Designing a minibinder against a tRNA dimethylallyltransferase

A tryptophan, flanked by arginines on its helix, marked this site on the tRNA dimethylallyltransferase from Chloroflexota. The structures and the effects of every mutation were inferred by computation rather than measured.

The target sequence was: MIPLIAIVGPTAVGKTALSIRLAQQFNGEIVSVDSRQVYRGMDIGTAKPTPAERAAVPHHLIDIVDPDEAFSLAVYQDLATAAIADIAARGRLPFLVGGTGQYLAAVLQGWQLPRVAPRPDIRAALERQAAELGAAALYARLAEIDPAAAASIPPNNIRRIIRALEVYEATGKPISEQRSVQPPPYHTVTIWLTLPTPALYARIDARVEAMIAAGLLDEVHRLLERGYHWDLPSMSGLGYREFRPYFEGRITLDEAIARLKYDTHAFARRQPAWFRRLPNVLTLPADASDLQQQAATIVRQWIDA

The 66-residue minibinder started as: MKIKIDSSSSSSSEEISDFLSMLLDFSDNNGSDEELEYFMEDIAEIFGIGGKNARELRSAVDRLLR

In silico complex, binder last:
Amino acid sequence: MIPLIAIVGPTAVGKTALSIRLAQQFNGEIVSVDSRQVYRGMDIGTAKPTPAERAAVPHHLIDIVDPDEAFSLAVYQDLATAAIADIAARGRLPFLVGGTGQYLAAVLQGWQLPRVAPRPDIRAALERQAAELGAAALYARLAEIDPAAAASIPPNNIRRIIRALEVYEATGKPISEQRSVQPPPYHTVTIWLTLPTPALYARIDARVEAMIAAGLLDEVHRLLERGYHWDLPSMSGLGYREFRPYFEGRITLDEAIARLKYDTHAFARRQPAWFRRLPNVLTLPADASDLQQQAATIVRQWIDA
Amino acid sequence: MKIKIDSSSSSSSEEISDFLSMLLDFSDNNGSDEELEYFMEDIAEIFGIGGKNARELRSAVDRLLR
């Protein structure tokens, strides 16, 4: 079992600073859990660790793709699992740090989801067969290879029938056999940094103002100049999409900032549903005067257990 | 919670509310309606949500996507 420290919480709560201090103390390395920090050039709006912070301890899974490259939960899970194993194999303590709930859950709970790269050739062939033979013929084929999927899919839902057949043809396994929870090889403690809602929102709002002052608008402008359009998953993410109507002249800057604050509050409200399901969750007040000492005690007790 | 659920048990209500929060979080990553539907089905299968609860979750998702 690999000892693993997860540090989770909403933006502006201080995860980065705490994680660096703990990683320095415990000879650790940080694996980032942020679906936006993977993108090169998207630094301010994602609150990416600074070059100085990245020099203080090794950080993994930051700046690994360009904003126009495909990136998925399945790709993240593979890369994070490999990084954790590599850190541990070098005798160092892996820290999983971030706020992207679905990424955290997939890694720490051991989700096994269908891993199917797009296969337009397979899909096109199945679509032709559906046009020629009808949904009932494809459903009958599905019922033979994956009776469990056929039981849950309406016989006339051609899109779901094709998806299940595509997964089978691409992987050699029924889609119903590729959805499971497999306990990961980790001995995990999760430190969840919390604040009362008013204090959290005040910190989020201050972070948004700091991002503007640090040049977030210039960052967005440079991304657009490089040809990264608004419909890319990266550019449509929180922290960037709120500025599209501003850059298109439909709202004021103050309105865009207010929207970003509101959207970030909403994102923070949805995170607890993910975090409470993580392994061995211990909450710590982010404003505790002895936060680092409390967190270090948890880590020491966990690695000595 | 803000989302009304039928008079199911409190753990059942909390479970559905949590999954709606997870689906909203997923949709904020620009998932299509099809991808959201697939994500919902995968997660419901993993957590063993079926029958009436799966239909209630689907109905709630349909209202949110409106």

That tryptophan was the target's W274. From the binder's first helix, D25 formed a hydrogen bond to it and M22 lay against it, while D18 paired with target R276 and R277, and D28 with target R270. The binder's second helix set F39, I43 and F47 against another target tryptophan, W111. This design was our first incumbent, the best so far, and each round mutated whichever binder then held that place.

1. Our calculations indicated that S21D was neutral toward complex formation. On the first helix, serine had rested against target R270, and aspartate did the same. An acid beside an arginine offered the chance of a salt bridge, but none appeared, and the starting design remained the incumbent.

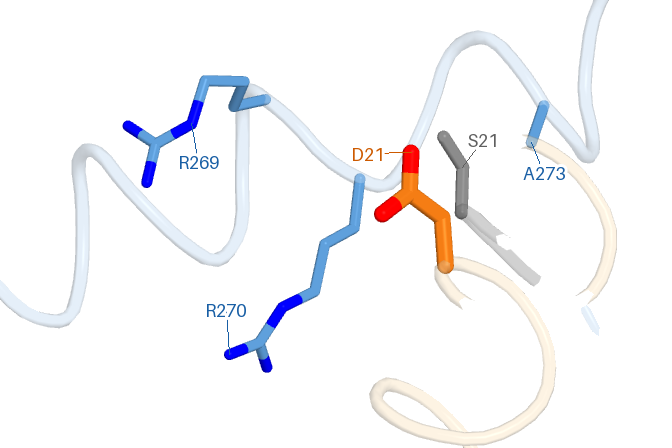
Binder S21D beside target R269, R270 and A273, with the old side chain gray, the new one orange and target residues blue. Here and below, any dashes link polar atoms that lie close in one sampled model; only those that persist from model to model count as bonds in the text.

2. The N30G/E34D variant was expected to bind on par with the incumbent. Loop position 30 made no lasting target contact as either asparagine or glycine. On the second helix, E34 had also lacked a partner, whereas D34 formed a salt bridge with target R123. That new pair brought no evident advantage, and the variant was set aside.

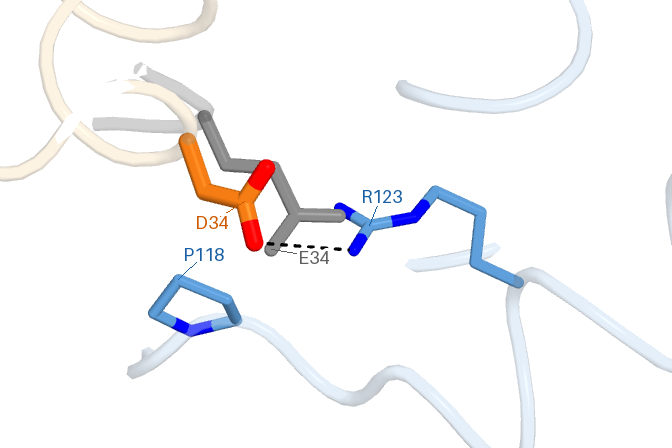
Binder E34D near target P118 and R123, with the old binder laid onto the new pose.

3. D18S/I46Y had a neutral influence on predicted binding. Binder position 18 traded its salt bridges for a hydrogen bond to target R276. On the second helix, position 46 left target L113 and V181 for a patch that included W111 and W274, and the tyrosine hydrogen-bonded to the W274 backbone. The binder also shifted on the target. Gains and losses may have cancelled, and neither mutation was kept.

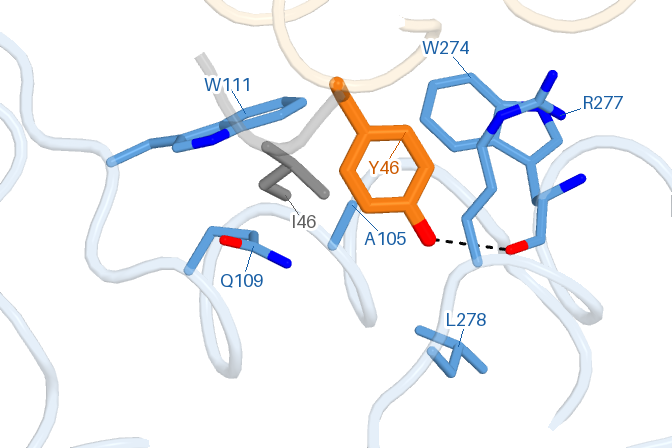
Binder I46Y among target A105, Q109, W111, W274 and R277, with the old binder laid onto the new pose.

4. The modelled complex bearing D18T/D42E was likely no different in strength from the incumbent's. Threonine removed the charge that had paired with target R276 and R277, while glutamate lengthened the second-helix acid facing target R179. The variant could not be placed reliably, so its contacts offered no explanation. The incumbent stayed.

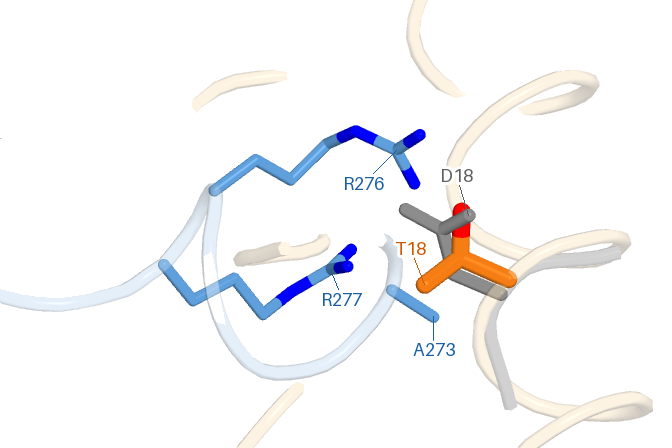
Binder D18T near target A273, R276 and R277, with the variant laid onto the earlier pose.

5. By our calculations, I5F neither favored nor disfavored complex formation. The isoleucine sat in the binder's opening loop without a steady partner on the target. The variant's placement was too uncertain to tell whether the larger aromatic ring found one, and it was dropped.

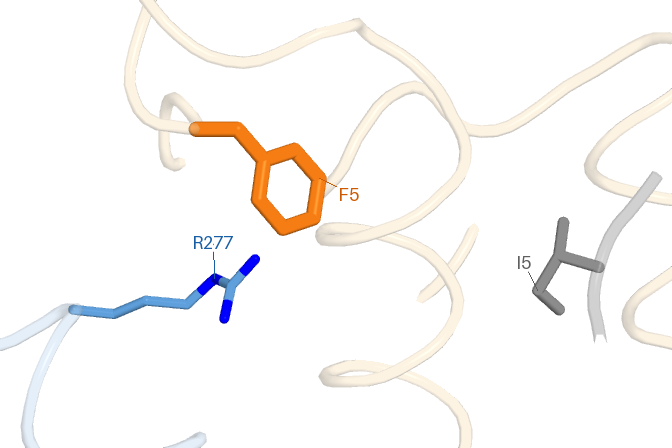
Binder I5F and target R277, with the variant laid onto the earlier pose.

6. The S21D/N29Q/E34D variant was predicted to bind more strongly than the incumbent. At the end of the first helix, N29 had only grazed target S35 and Q102; the longer glutamine formed a hydrogen bond to S35. Binder D21 still lay against target R270, and D34 now met target P118. Since S21D and E34D had appeared in neutral variants, glutamine's reach was a plausible explanation, but N29Q was never tested alone. All three were carried forward.

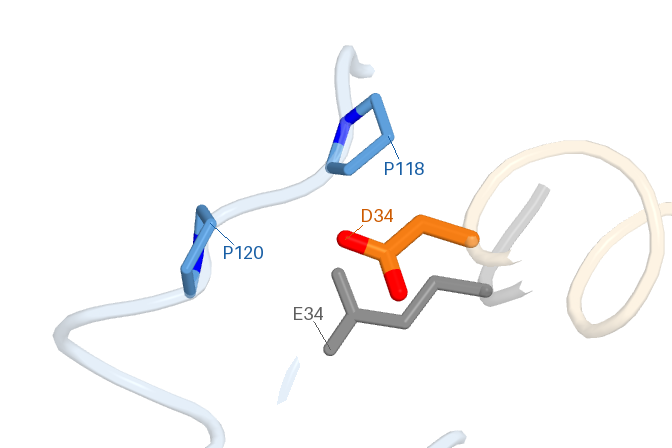
Binder E34D beside target P118 and P120, with the old binder laid onto the new pose.

7. M1I/E15R/D18E disfavored binding in the predictions. Binder M1 had just brushed target V181, and E15, on the first helix, target R277, while D18 held its salt bridges. No dependable arrangement emerged for the variant. An arginine near target R277 might have been repelled, or the longer acid might have fitted poorly, but no single mutation could be blamed. All were discarded.

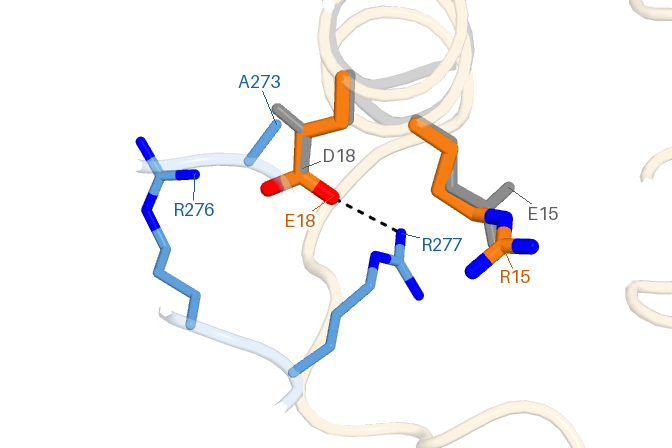
Binder D18E and E15R with target A273, R276 and R277.

8. With E37D, the computed complex was likely about as tight as the incumbent's. The shorter acid preserved this second-helix position's salt bridge to target R159. Elsewhere, binder D28 lost its bridge to target R270, while binder R58 no longer crowded the like-charged target R159. Those changes perhaps offset each other, and glutamate stayed.

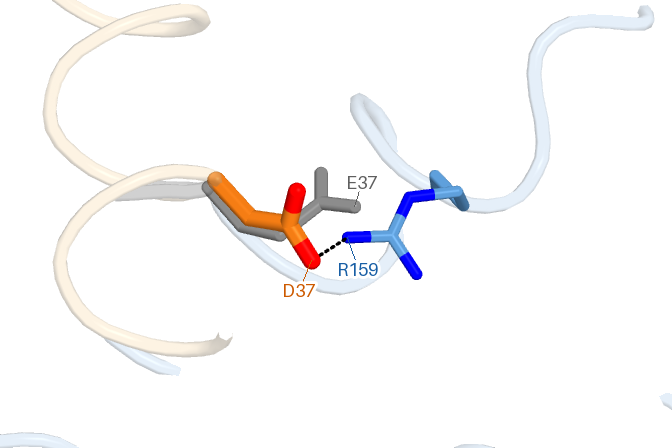
Binder E37D beside target R159.

9. Our calculations indicated that D25P strongly disfavored complex formation. The aspartate had leaned on target R270 and hydrogen-bonded to W274; with proline, the binder had no trustworthy placement. Proline's side chain could not make that bond, and its ring, which left no backbone amide hydrogen, may also have distorted the first helix. The mutation was rejected.

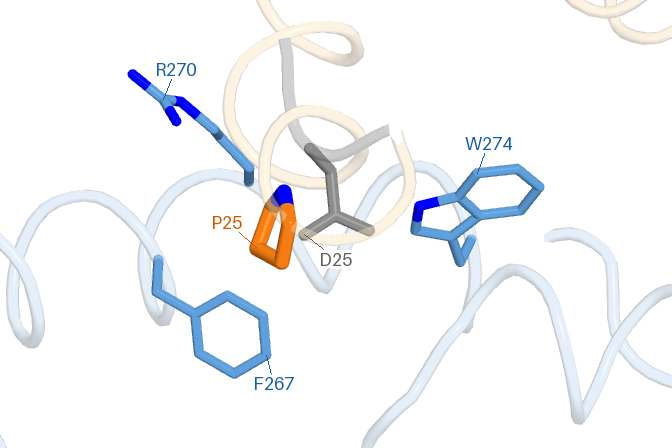
Binder D25P near target F267, R270 and W274, with the variant laid onto the earlier pose.

10. The D42M variant was expected to bind about as well as the incumbent. Aspartate had touched target L113 and formed salt bridges with R163 and R179. Methionine instead settled against target W111, and the binder moved. Hydrophobic contact may have compensated for the lost charge pairs, but the incumbent held its place.

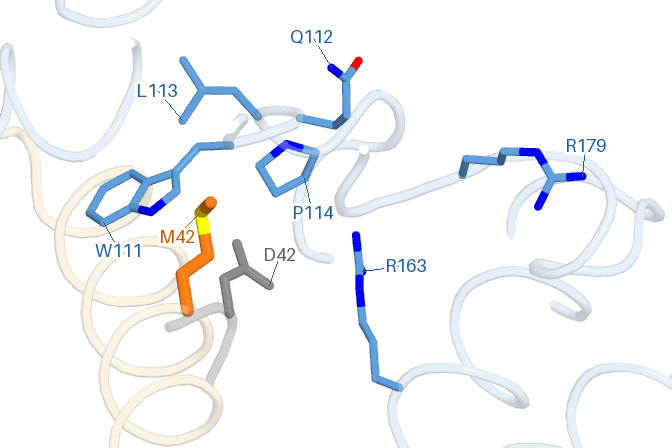
Binder D42M among target W111, L113, P114, R163 and R179.

11. E37Y, within the binding region, favored predicted binding. Glutamate's salt bridge to target R159 gave way to a tyrosine lying against both R159 and R160, and binder E41 replaced E45 as the salt-bridge partner of R160. The two acids tried at position 37 had fared alike, so a broad ring plausibly suited these arginines' flat groups and long stems better than a charge did. This variant became the incumbent.

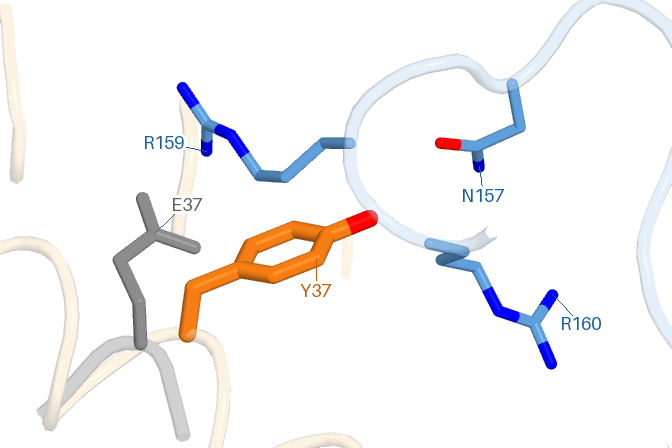
Binder E37Y beside target N157, R159 and R160.

12. The modelled complex bearing N30G/Y38E was likely tighter than the incumbent's. On the second helix, Y38 had touched target P118 and R163 and hydrogen-bonded to R123 and E166. Glutamate formed salt bridges with R123 and R163, and binder D34 gained contact with target P118 and R123. Charge matching seemed a reasonable explanation, although G30, still without a steady target contact, could have helped the loop turn. Both mutations were kept.

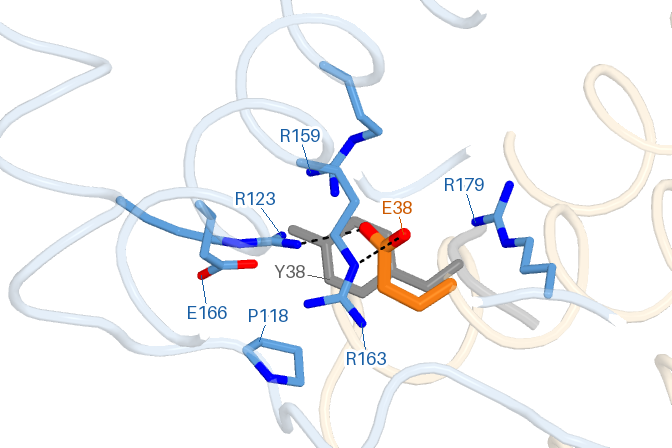
Binder Y38E among target P118, R123, R159, R163 and E166.

13. The calculations found L24Y neutral toward complex formation. Leucine on the first helix had lain against target R270, and tyrosine did likewise without finding another partner. An aromatic ring beside an arginine was evidently no guarantee of a gain, and leucine remained.

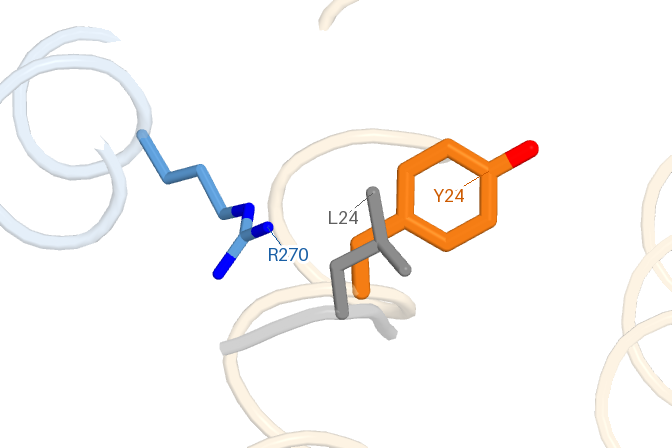
Binder L24Y beside target R270.

14. The D25T variant was predicted to show stronger binding than the incumbent. Threonine retained the hydrogen bond to target W274 and the contact with R270, and added contact with F267. Nearby, binder D28 gained a backbone-to-backbone hydrogen bond with target L238, and Q29 recovered its bond to target S35. Unlike proline, threonine supplied a hydroxyl, and its methyl group probably suited these aromatic surroundings better than aspartate's charge. It was carried forward.

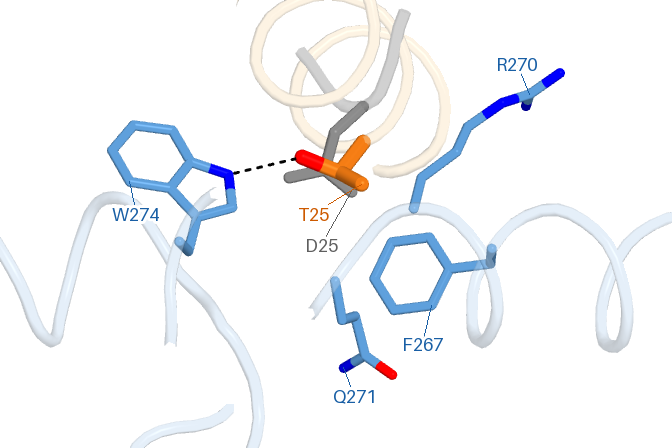
Binder D25T among target F267, R270, Q271 and W274.

15. G31Q had a neutral influence on computed binding. In the loop between the first two helices, glycine's backbone had hydrogen-bonded to target S236, whereas glutamine made no persistent contact. The contacts did not explain why that loss cost so little. Glycine stayed.

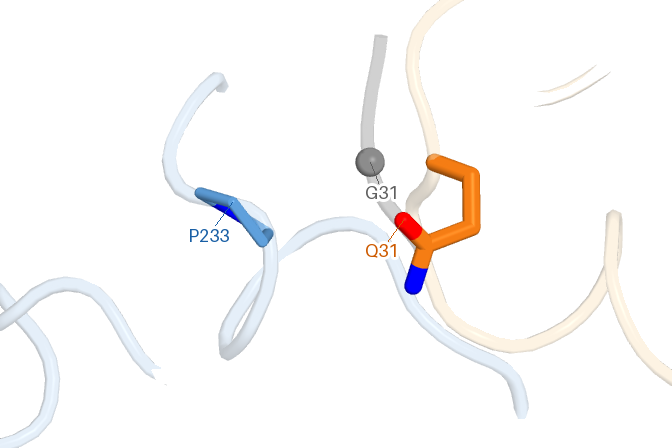
Binder G31Q near target P233.

The best design was therefore the one from round 14, bearing S21D/D25T/N29Q/N30G/E34D/E37Y/Y38E. Its predicted binding was far better than at the start, and its interface was modelled with confidence.

Its sequence was: MKIKIDSSSSSSSEEISDFLDMLLTFSDQGGSDDELYEFMEDIAEIFGIGGKNARELRSAVDRLLR

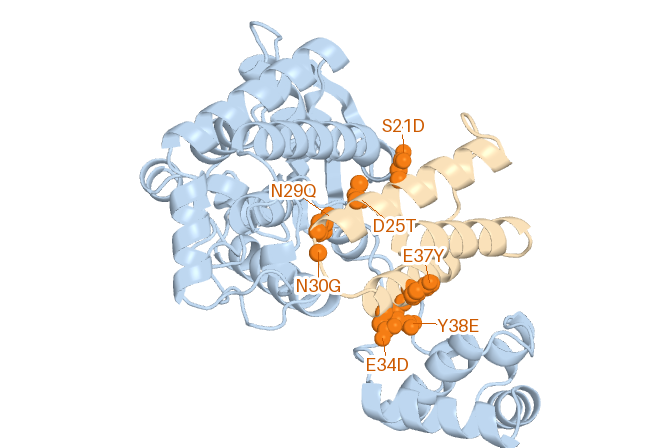
The whole final complex, with the target pale blue, the binder pale orange and side chains that differ from the start as orange spheres.

So what did this target want from a binder? Along the first helix, the predictions favored a small, uncharged hydrogen-bonding residue, T25, against target W274 and F267. Acids at binder positions 18 and 28 paired with the surrounding arginines, and Q29 reached target S35 and Q102. Binder M22, F39, I43, I46 and F47 covered the two target tryptophans with hydrophobic side chains, although most of these were never varied.

Along the second helix, the predictions favored an aromatic ring at 37 against target R159, surrounded by acids: D34 and E38 toward target R123 and R159, E38 also toward R163, E41 toward R160, and D42 toward R179, though methionine was tolerated at 42. Extra bulk at binder positions 5, 24 and 31 brought no predicted benefit. The changes to avoid were the M1I/E15R/D18E combination, which added positive charge near an arginine-rich patch, and above all proline at 25, in the helix facing the target's W274.